The surface this nanobody covered was a mostly helical patch of the acyl carrier protein from Desulfomonile tiedjei, where aspartates and glutamates lay among a few hydrophobic side chains, with loops alongside. Every structure and outcome described here was computed, and no affinity measurement backs any of them.

Target sequence: MDDIESRVVELVAEVLVDVNKENIQLSSKIVEDLGAESLDIYDMIALLEDEFGMEITDEQVEKIQTVQDVADFIRQQKAS

Starting nanobody: QVQLVESGGGSVQAGGSLRLSCVASGDTSRVNAMGWFRQAPGKEREGVAALFTKDGSTYYADSVKGRFTVSLDNAKNTVYLQMNSLKPEDTALYYCAAGIVSKPRLLDPERYRYWGQGTQVTVSA

Computed backbone of the complex, before any changes:
Amino acid sequence: MDDIESRVVELVAEVLVDVNKENIQLSSKIVEDLGAESLDIYDMIALLEDEFGMEITDEQVEKIQTVQDVADFIRQQKAS
Amino acid sequence: QVQLVESGGGSVQAGGSLRLSCVASGDTSRVNAMGWFRQAPGKEREGVAALFTKDGSTYYADSVKGRFTVSLDNAKNTVYLQMNSLKPEDTALYYCAAGIVSKPRLLDPERYRYWGQGTQVTVSA
């Protein structure tokens, strides 16, 4: 797991306090597998925006399903 | 878990002033935003004033700019709303809120996790 992926897993575990960090995989679906609700997703988005200095639109949020999708999105934005 | 307790509401005549207080307790280490929201009967809850705790930036609804001031006392974990030049249209139940919110969304009530019970402000003509 690279630095971006590791940091995304840490942020997910910080928001979803009932989820064991060791059980979070890049393939984990944030809603279906990890049980995130809408407010959890917004909290994750706000933390990601602050940490990585970016703005994530509602349209882009709709395309994110897995932990890996979040990491891929961050990589894509930083490479632009 | 964060608990928010508002105080300072009341009745005042138009042109008057009130200061609302909101004391935060519990685990506030992750909270990066605090703000004031209001709801008048028959209307949706709307953002009034908020601040981003990291840099102290403040944000106001257009309807209250120049009249209301939001501030934070970190030592007391207390956010204030100074309301001057009050109008009957300011009559509402005022809520304190806290959460993890990015700056463009600071006046969006749907982005806040923690809420107080509210304190009533009534402004008579």
């Amino acid at each position: 797991m690279d630095d971006i992926e590791s940091r995304v897993v840490e942020l997910v575990a910080e928001v979803l306090v009932d989820v064991n960090k060791e059980n979070i995989q890049l393939s984990s679906k944030i809603v279906e597998d990890l049980g995130a609700e809408s407010l959890d997703i917004y909290d994750m988005i706000a933390l990601l925006e602050d940490e990585f200095g970016m703005e994530i639109t509602d349209e882009q949020v709709e395309k994110i399903q897995t932990v890996q999708d979040v990491a891929d999105f961050i990589r894509q934005q930083k490479a632009s | 878990q964060v608990q928010l307790v508002e105080s300072g509401g009341g009745s005042v005549q138009a042109g008057g002033s009130l200061r609302l207080s909101c004391v935060a307790s519990g685990d506030t280490s992750r909270v990066n935003a605090m703000g004031w929201f209001r709801q008048a009967p028959g209307k949706e809850r709307e953002g009034v004033a908020a601040l981003f705790t990291k840099d102290g930036s403040t944000y106001y609804a257009d309807s209250v700019k120049g009249r209301f001031t939001v501030s934070l006392d970190n030592a007391k974990n207390t956010v204030y709303l100074q309301m001057n030049s009050l109008k009957p249209e300011d009559t509402a139940l005022y809520y304190c809120a806290a959460g993890i919110v990015s700056k463009p969304r600071l006046l969006d009530p749907e982005r806040y996790r923690y809420w107080g019970q509210g304190t009533q402000v009534t402004v008579s003509a």

At the start, the binder's R30 in CDR1 and K54 in CDR2 formed salt bridges with target E14 and D50, respectively. CDR3 supplied the rest. Its I100 rested against target D43 and L47, S102 met A46 and hydrogen-bonded to E49, and R105 paired with D58. Binder R111 also paired with target D58 while leaning on Y42, and binder R113 lay against L39 and bridged to D40 and D43.

Each trial made substitutions in the parent sequence, the best binder so far, and only a higher-ranking variant replaced it.

## Trial 1: Positions 104 and 105

Changing P to R at position 104 and R to Y at position 105 made the nanobody more likely to bind, by the model. The proline had made no lasting contact, whereas R104 formed salt bridges with target E49 and E55, lay against E55 and hydrogen-bonded to the backbone of I56. Y105 gave up the salt bridge to target D58 and only grazed it. The new arginine's contacts probably outweighed that loss, though the substitutions were not tested separately. Both were carried forward.

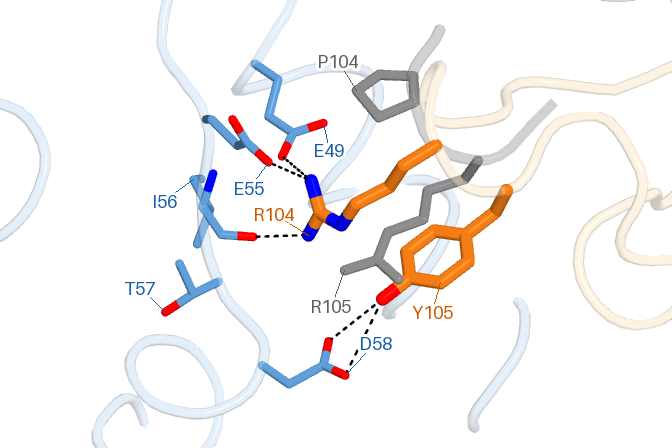
P to R at position 104 and R to Y at position 105, with old side chains in gray, new ones in orange, and target E49, E55, I56, T57 and D58 in blue. In every panel, a dashed line is a polar contact in that particular model; the text goes by what most predictions agree on, which may be fewer bonds.

## Trial 2: Position 110

E to N at position 110 left the ranking essentially unchanged. Either side chain only brushed target L39 and Y42, so the negative charge removed was probably too peripheral to matter. The parent sequence kept E110.

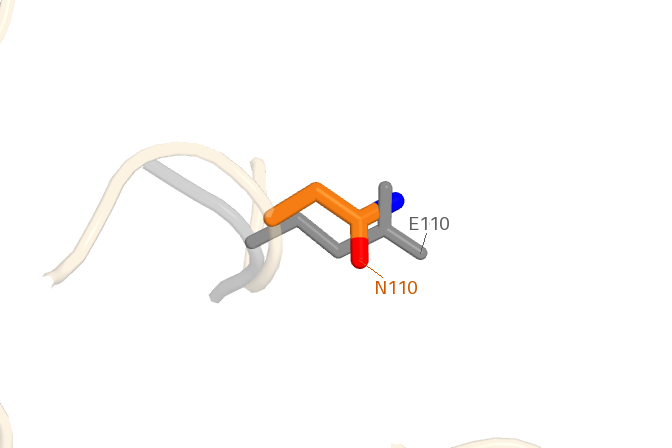
E to N at position 110, with no target residue near enough to draw.

## Trial 3: Positions 102 and 110

With S to W at position 102 and E to I at position 110, the design ranked far lower. S102 had hydrogen-bonded to target E49, while E110 had contributed little contact. The variant could not be placed reliably on the target, so its contacts were unknown. Since position 110 had just tolerated a change, the bulky tryptophan was the likelier cause.

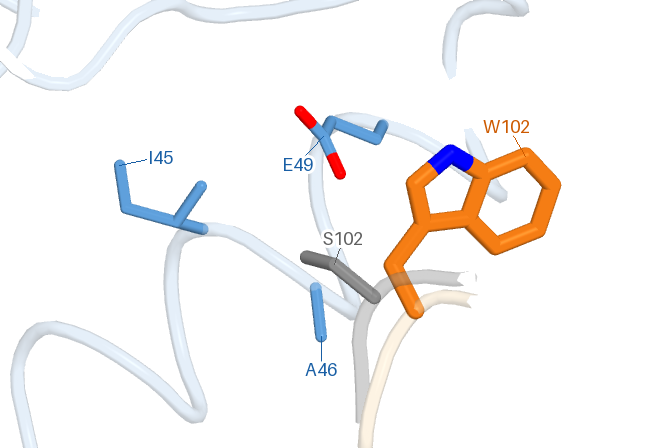
S to W at position 102, beside target I45, A46 and E49.

## Trial 4: Positions 111 and 113

R to G at position 111 and R to Y at position 113 were together predicted to diminish binding sharply. R111 had leaned on target Y42, and R113 had rested on L39 while pairing with D40 and D43. No dependable complex emerged. Removing positive charge opposite an acidic surface was a plausible cause, but the two effects could not be separated here.

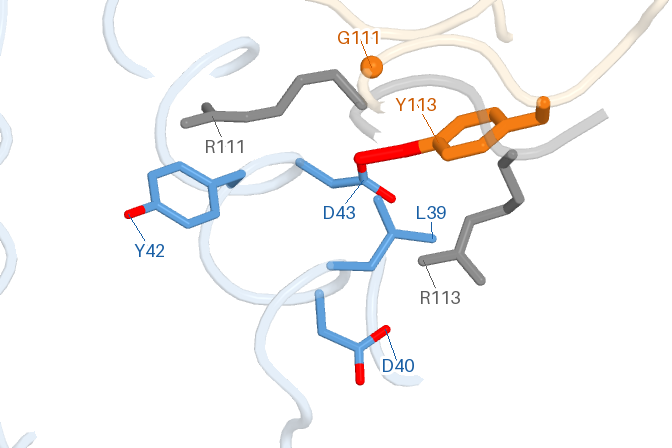
R to G at position 111 and R to Y at position 113, near target L39, D40, Y42 and D43.

## Trial 5: Positions 101 and 104

A variant with V to Y at position 101 and R to F at position 104 was much less likely to bind, by the model. V101 had only skimmed target A46, but R104 had engaged E49, E55 and I56. Phenylalanine's side chain offers neither charge nor a hydrogen-bond donor, which may explain why the binding arrangement became uncertain. The added bulk at 101 could also have contributed.

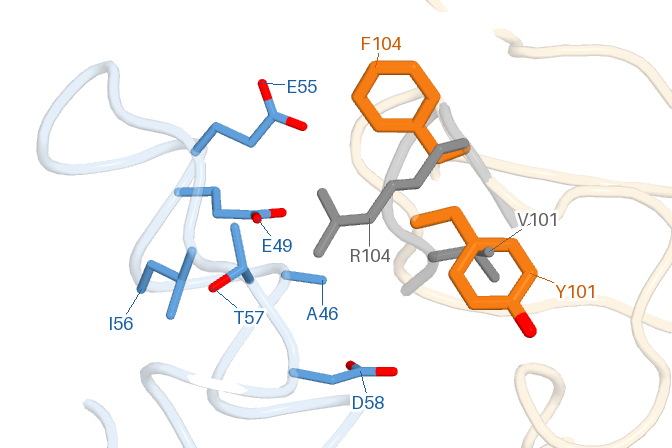
V to Y at position 101 and R to F at position 104, with target residues including A46, E49, E55 and I56.

## Trial 6: Positions 102 and 112

Combining S to Y at position 102 with Y to H at position 112 sent the design far down the ranking. Y112 had hardly met target L39, whereas S102 had held the hydrogen bond to E49. That cast suspicion on position 102, although there was no trustworthy structure to inspect.

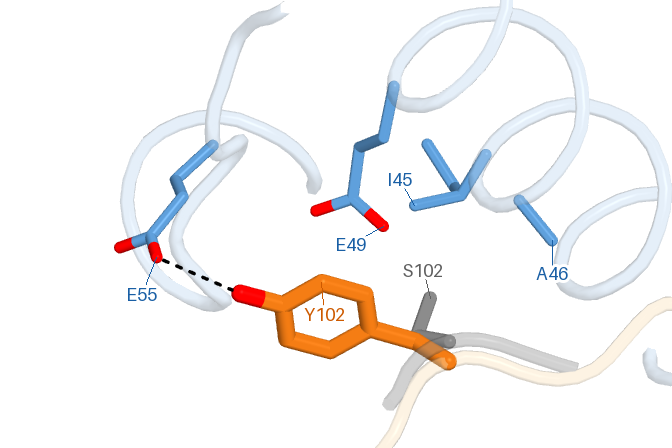
S to Y at position 102, near target I45, A46, E49 and E55.

## Trial 7: Position 102

On its own, S to Y at position 102 also ranked far lower. The nanobody again found no convincing placement, so this substitution was enough to cause a drop like the previous one. Serine's short reach to target E49 apparently suited the site better than a hydroxyl at the end of a large ring.

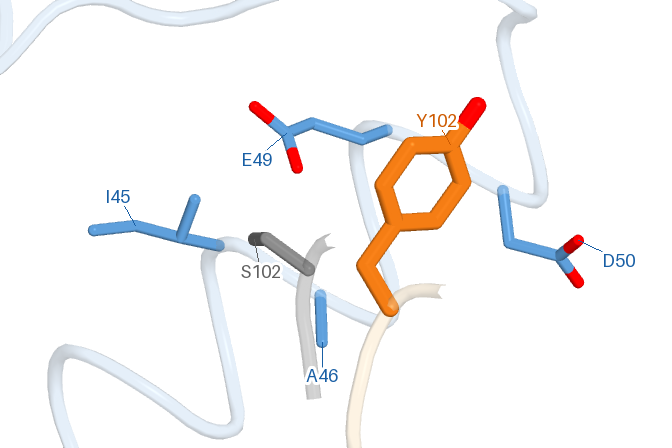
S to Y at position 102, with target I45, A46, E49 and D50.

## Trial 8: Positions 100 and 102

I to V at position 100, together with S to N at position 102, was predicted to diminish binding. The shorter valine still touched target L47 but lost D43. N102 kept the hydrogen bond to target E49 and added contact with A46. Lost reach at 100 or extra size at 102 could have been responsible.

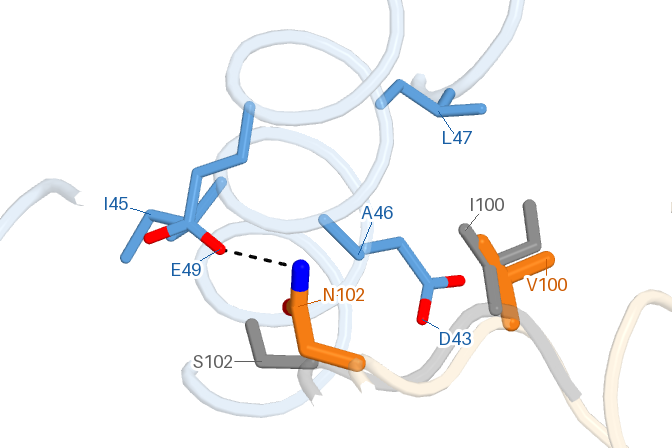
I to V at position 100 and S to N at position 102, facing target D43, I45, A46, L47 and E49.

## Trial 9: Position 113

R to Y at position 113, this time alone, made binding much less likely, by the model. Arginine had combined contact with target L39 and salt bridges to D40 and D43, and without it the complex could not be modelled with confidence. Tyrosine can cover a leucine but cannot balance aspartates, suggesting that the charge mattered.

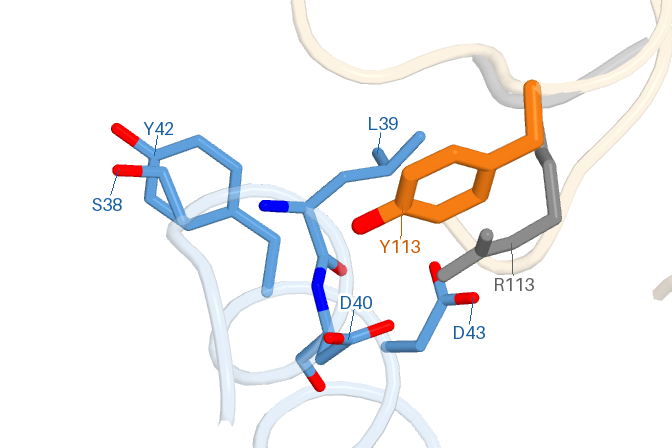
R to Y at position 113, overlaid on the earlier design's pose near target L39, D40, Y42 and D43.

## Trial 10: Positions 100 and 113

The ranking fell steeply with I to F at position 100 and R to V at position 113. I100 had lain against target D43 and L47, but the variant's placement was too doubtful to show whether phenylalanine did likewise. Losing the salt bridges from R113 to target D40 and D43 may have been sufficient explanation.

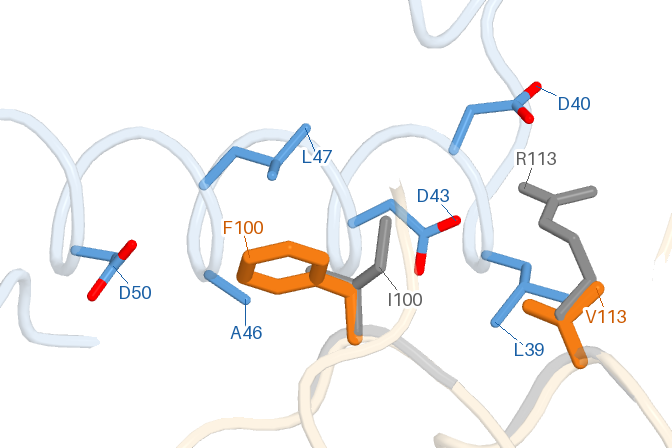
I to F at position 100 and R to V at position 113, overlaid on the earlier design's pose near target L39, D40, D43 and L47.

## Trial 11: Positions 30 and 112

R to G at position 30 and Y to V at position 112 were predicted to diminish binding greatly. R30 had rested on target E14 and hydrogen-bonded to its backbone, while Y112 had only grazed L39. The model settled on no clear complex. Glycine removed the side chain that reached E14, and either substitution might have disturbed its loop's shape.

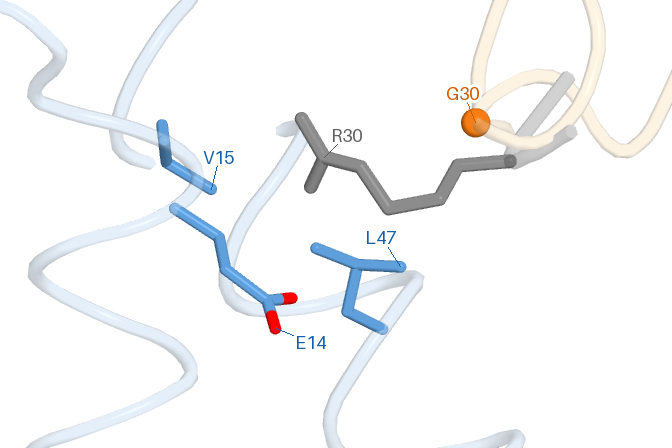
R to G at position 30, overlaid on the earlier design's pose beside target E14, V15 and L47.

## Trial 12: Position 100

I to R at position 100 was predicted to boost binding. Arginine preserved isoleucine's packing against target D43 and L47 and added salt bridges to E14 and D43. It seemed well matched to this mixed site, with a hydrocarbon stem for the leucine and a charged tip for the acids. R100 entered the parent sequence.

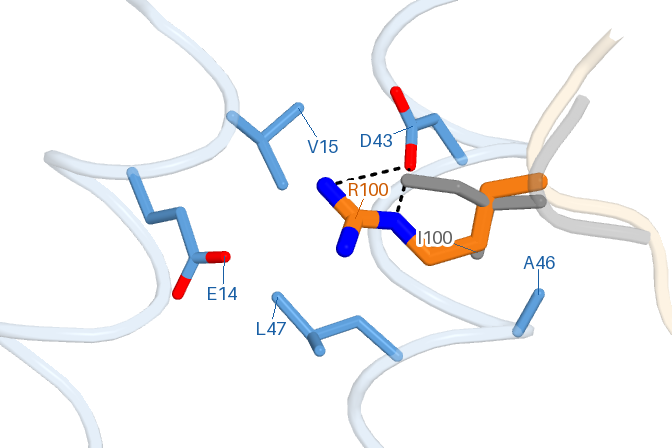
I to R at position 100, among target E14, V15, D43, A46 and L47.

## Trial 13: Positions 102 and 113

After S to R at position 102 and R to L at position 113, the nanobody ranked far lower. These replaced the binder's serine partner for target E49 and its arginine partner for L39, D40 and D43, leaving no reliable binding geometry. Net charge was unchanged, which suggested that the location of an arginine mattered more than the total.

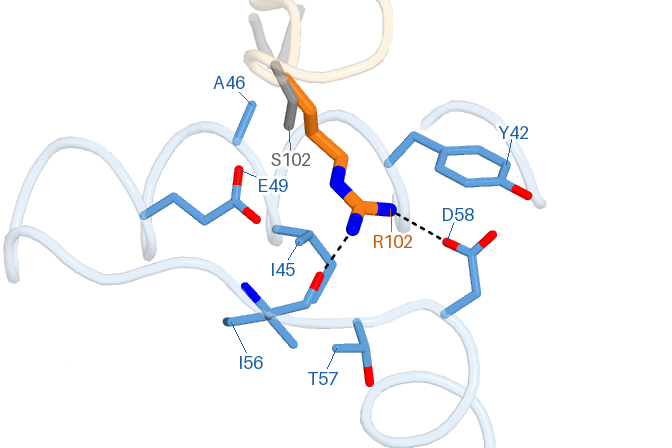
S to R at position 102, with target residues including Y42, I45, E49 and D58.

## Trial 14: Positions 31 and 32

In CDR1, V to Y at position 31 and N to S at position 32 produced a design that ranked higher. Neither position touched the target consistently before or after, so the contacts did not explain the gain. An effect on loop shape was one possibility. Both substitutions were kept.

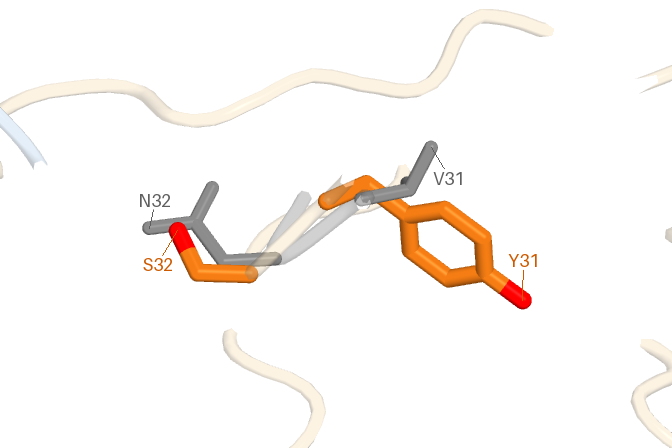
V to Y at position 31 and N to S at position 32, with no target residue within drawing range.

## Trial 15: Positions 100 and 104

R to G at position 100 and R to A at position 104 left the design far less likely to bind, by the model. R100 had paired with target E14 and D43, and R104 with E49 and E55. Such small, neutral replacements could supply neither the charge nor the reach, the probable reason no credible complex was found.

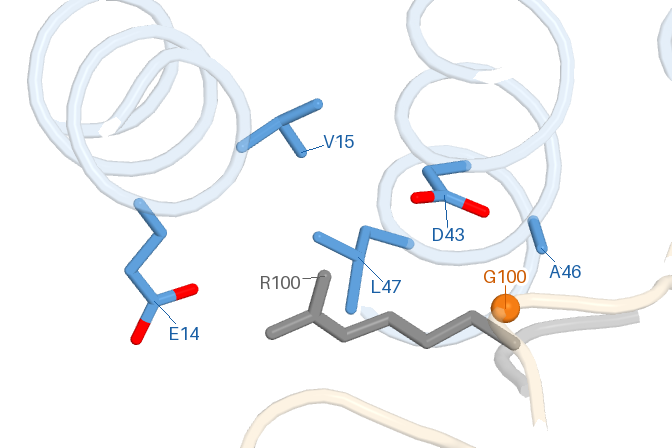
R to G at position 100, near target E14, V15, D43, A46 and L47.

## Trial 16: Position 113

The single substitution R to N at position 113 ranked much lower. Asparagine is polar but short and uncharged, and the nanobody's position on the target became uncertain. As with tyrosine, the ability to hydrogen-bond seemed a poor replacement for salt bridges to target D40 and D43.

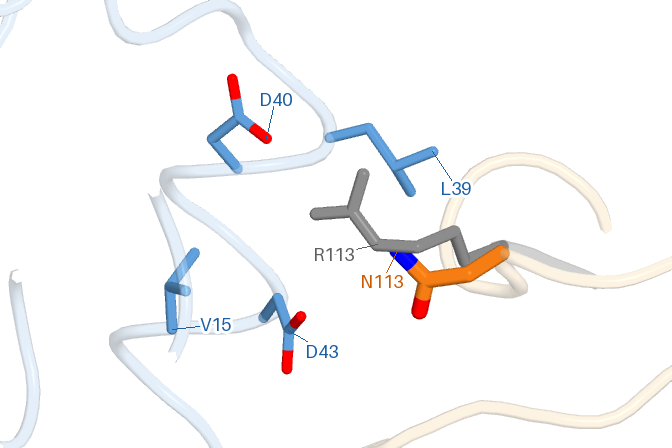
R to N at position 113, with target V15, L39, D40 and D43.

## Trial 17: Positions 102 and 104

Pairing S to Y at position 102 with R to L at position 104 was predicted to diminish binding substantially. Contacts were nevertheless plentiful. Y102 nestled against target Y42, I45, A46, E49 and I56 and hydrogen-bonded to D58, while L104 touched E55 and T57. Binder K103 gained a backbone hydrogen bond to target E49. Binder Y105 met target T57 and exchanged the hydrogen bond it had by then formed with D58 for one to that residue's backbone.

Gone, however, were the serine's bond to E49 and the arginine's salt bridges and bond to I56. The new packing apparently could not make up for them.

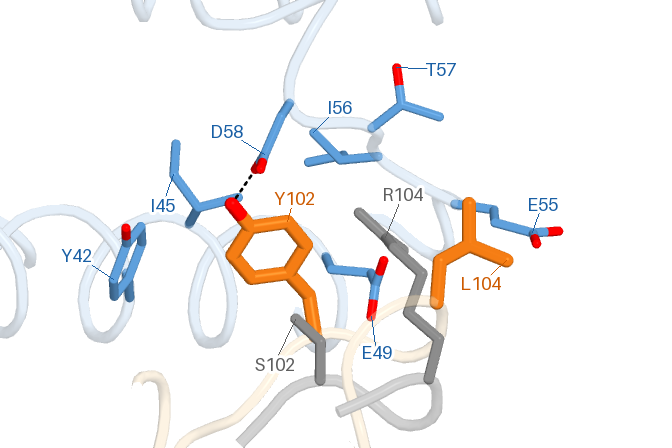
S to Y at position 102 and R to L at position 104, against target Y42, I45, E49 and E55 through D58.

## Trial 18: Positions 30 and 102

With R to M at position 30 and S to A at position 102, binding became less likely, by the model. M30 lost the hydrogen bond to the backbone of target E14, and A102, lacking a hydroxyl, merely brushed A46 and E49. Binder Y105 also lost its bond to target D58. Any of these missing polar contacts could have contributed.

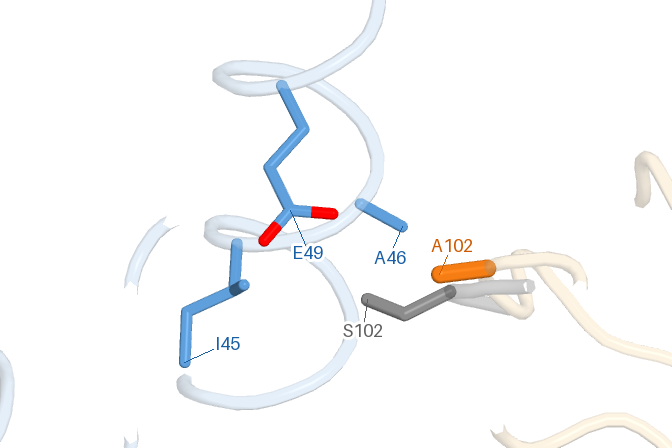
S to A at position 102, beside target I45, A46 and E49.

## Trial 19: Positions 30 and 100

A design carrying R to I at position 30 and R to W at position 100 ranked far lower. I30 had no stable contact in place of the backbone bond to target E14. W100 still covered target D43 and L47 but formed no salt bridges, suggesting again that packing could not replace polar partners.

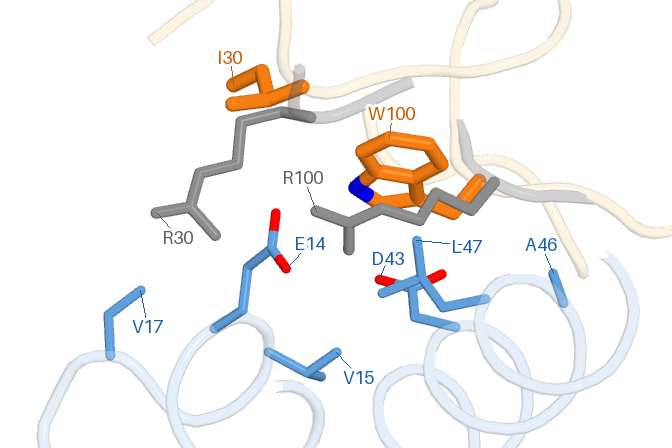
R to I at position 30 and R to W at position 100, with target residues including E14, V15, D43 and L47.

## What the predictions favored

The best design came from trial 14 and ranked far higher than the start, with a confidently predicted interface. It carried the substituted residues Y31, S32, R100, R104 and Y105.

Final nanobody: QVQLVESGGGSVQAGGSLRLSCVASGDTSRYSAMGWFRQAPGKEREGVAALFTKDGSTYYADSVKGRFTVSLDNAKNTVYLQMNSLKPEDTALYYCAAGRVSKRYLLDPERYRYWGQGTQVTVSA

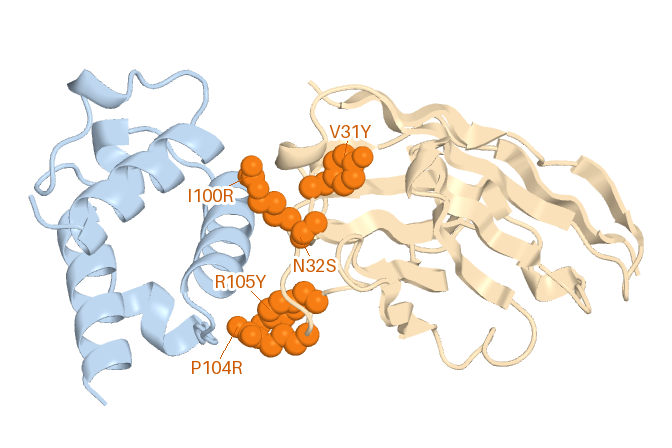
The whole final complex, with the target in pale blue, the binder in pale orange and side chains that differ from the start as orange spheres.

The predictions favored long, positive binder side chains that both packed against the target and reached its acids: R100 for target E14 and D43, R104 for E49 and E55, and R113 for D40 and D43. Single substitutions supported this most directly at 100 and 113. At binder position 102 they favored a small hydrogen-bond donor, serine, facing target E49. Around this core, binder R30 held the backbone of target E14, K54 paired with D50, Y105 bonded to D58 and R111 leaned on Y42, though none was tested alone.

The changes to avoid, by the model, were neutral replacements for the interface arginines and large side chains at 102. On this surface, extra hydrophobic contact was a poor trade whenever it cost a well-placed salt bridge.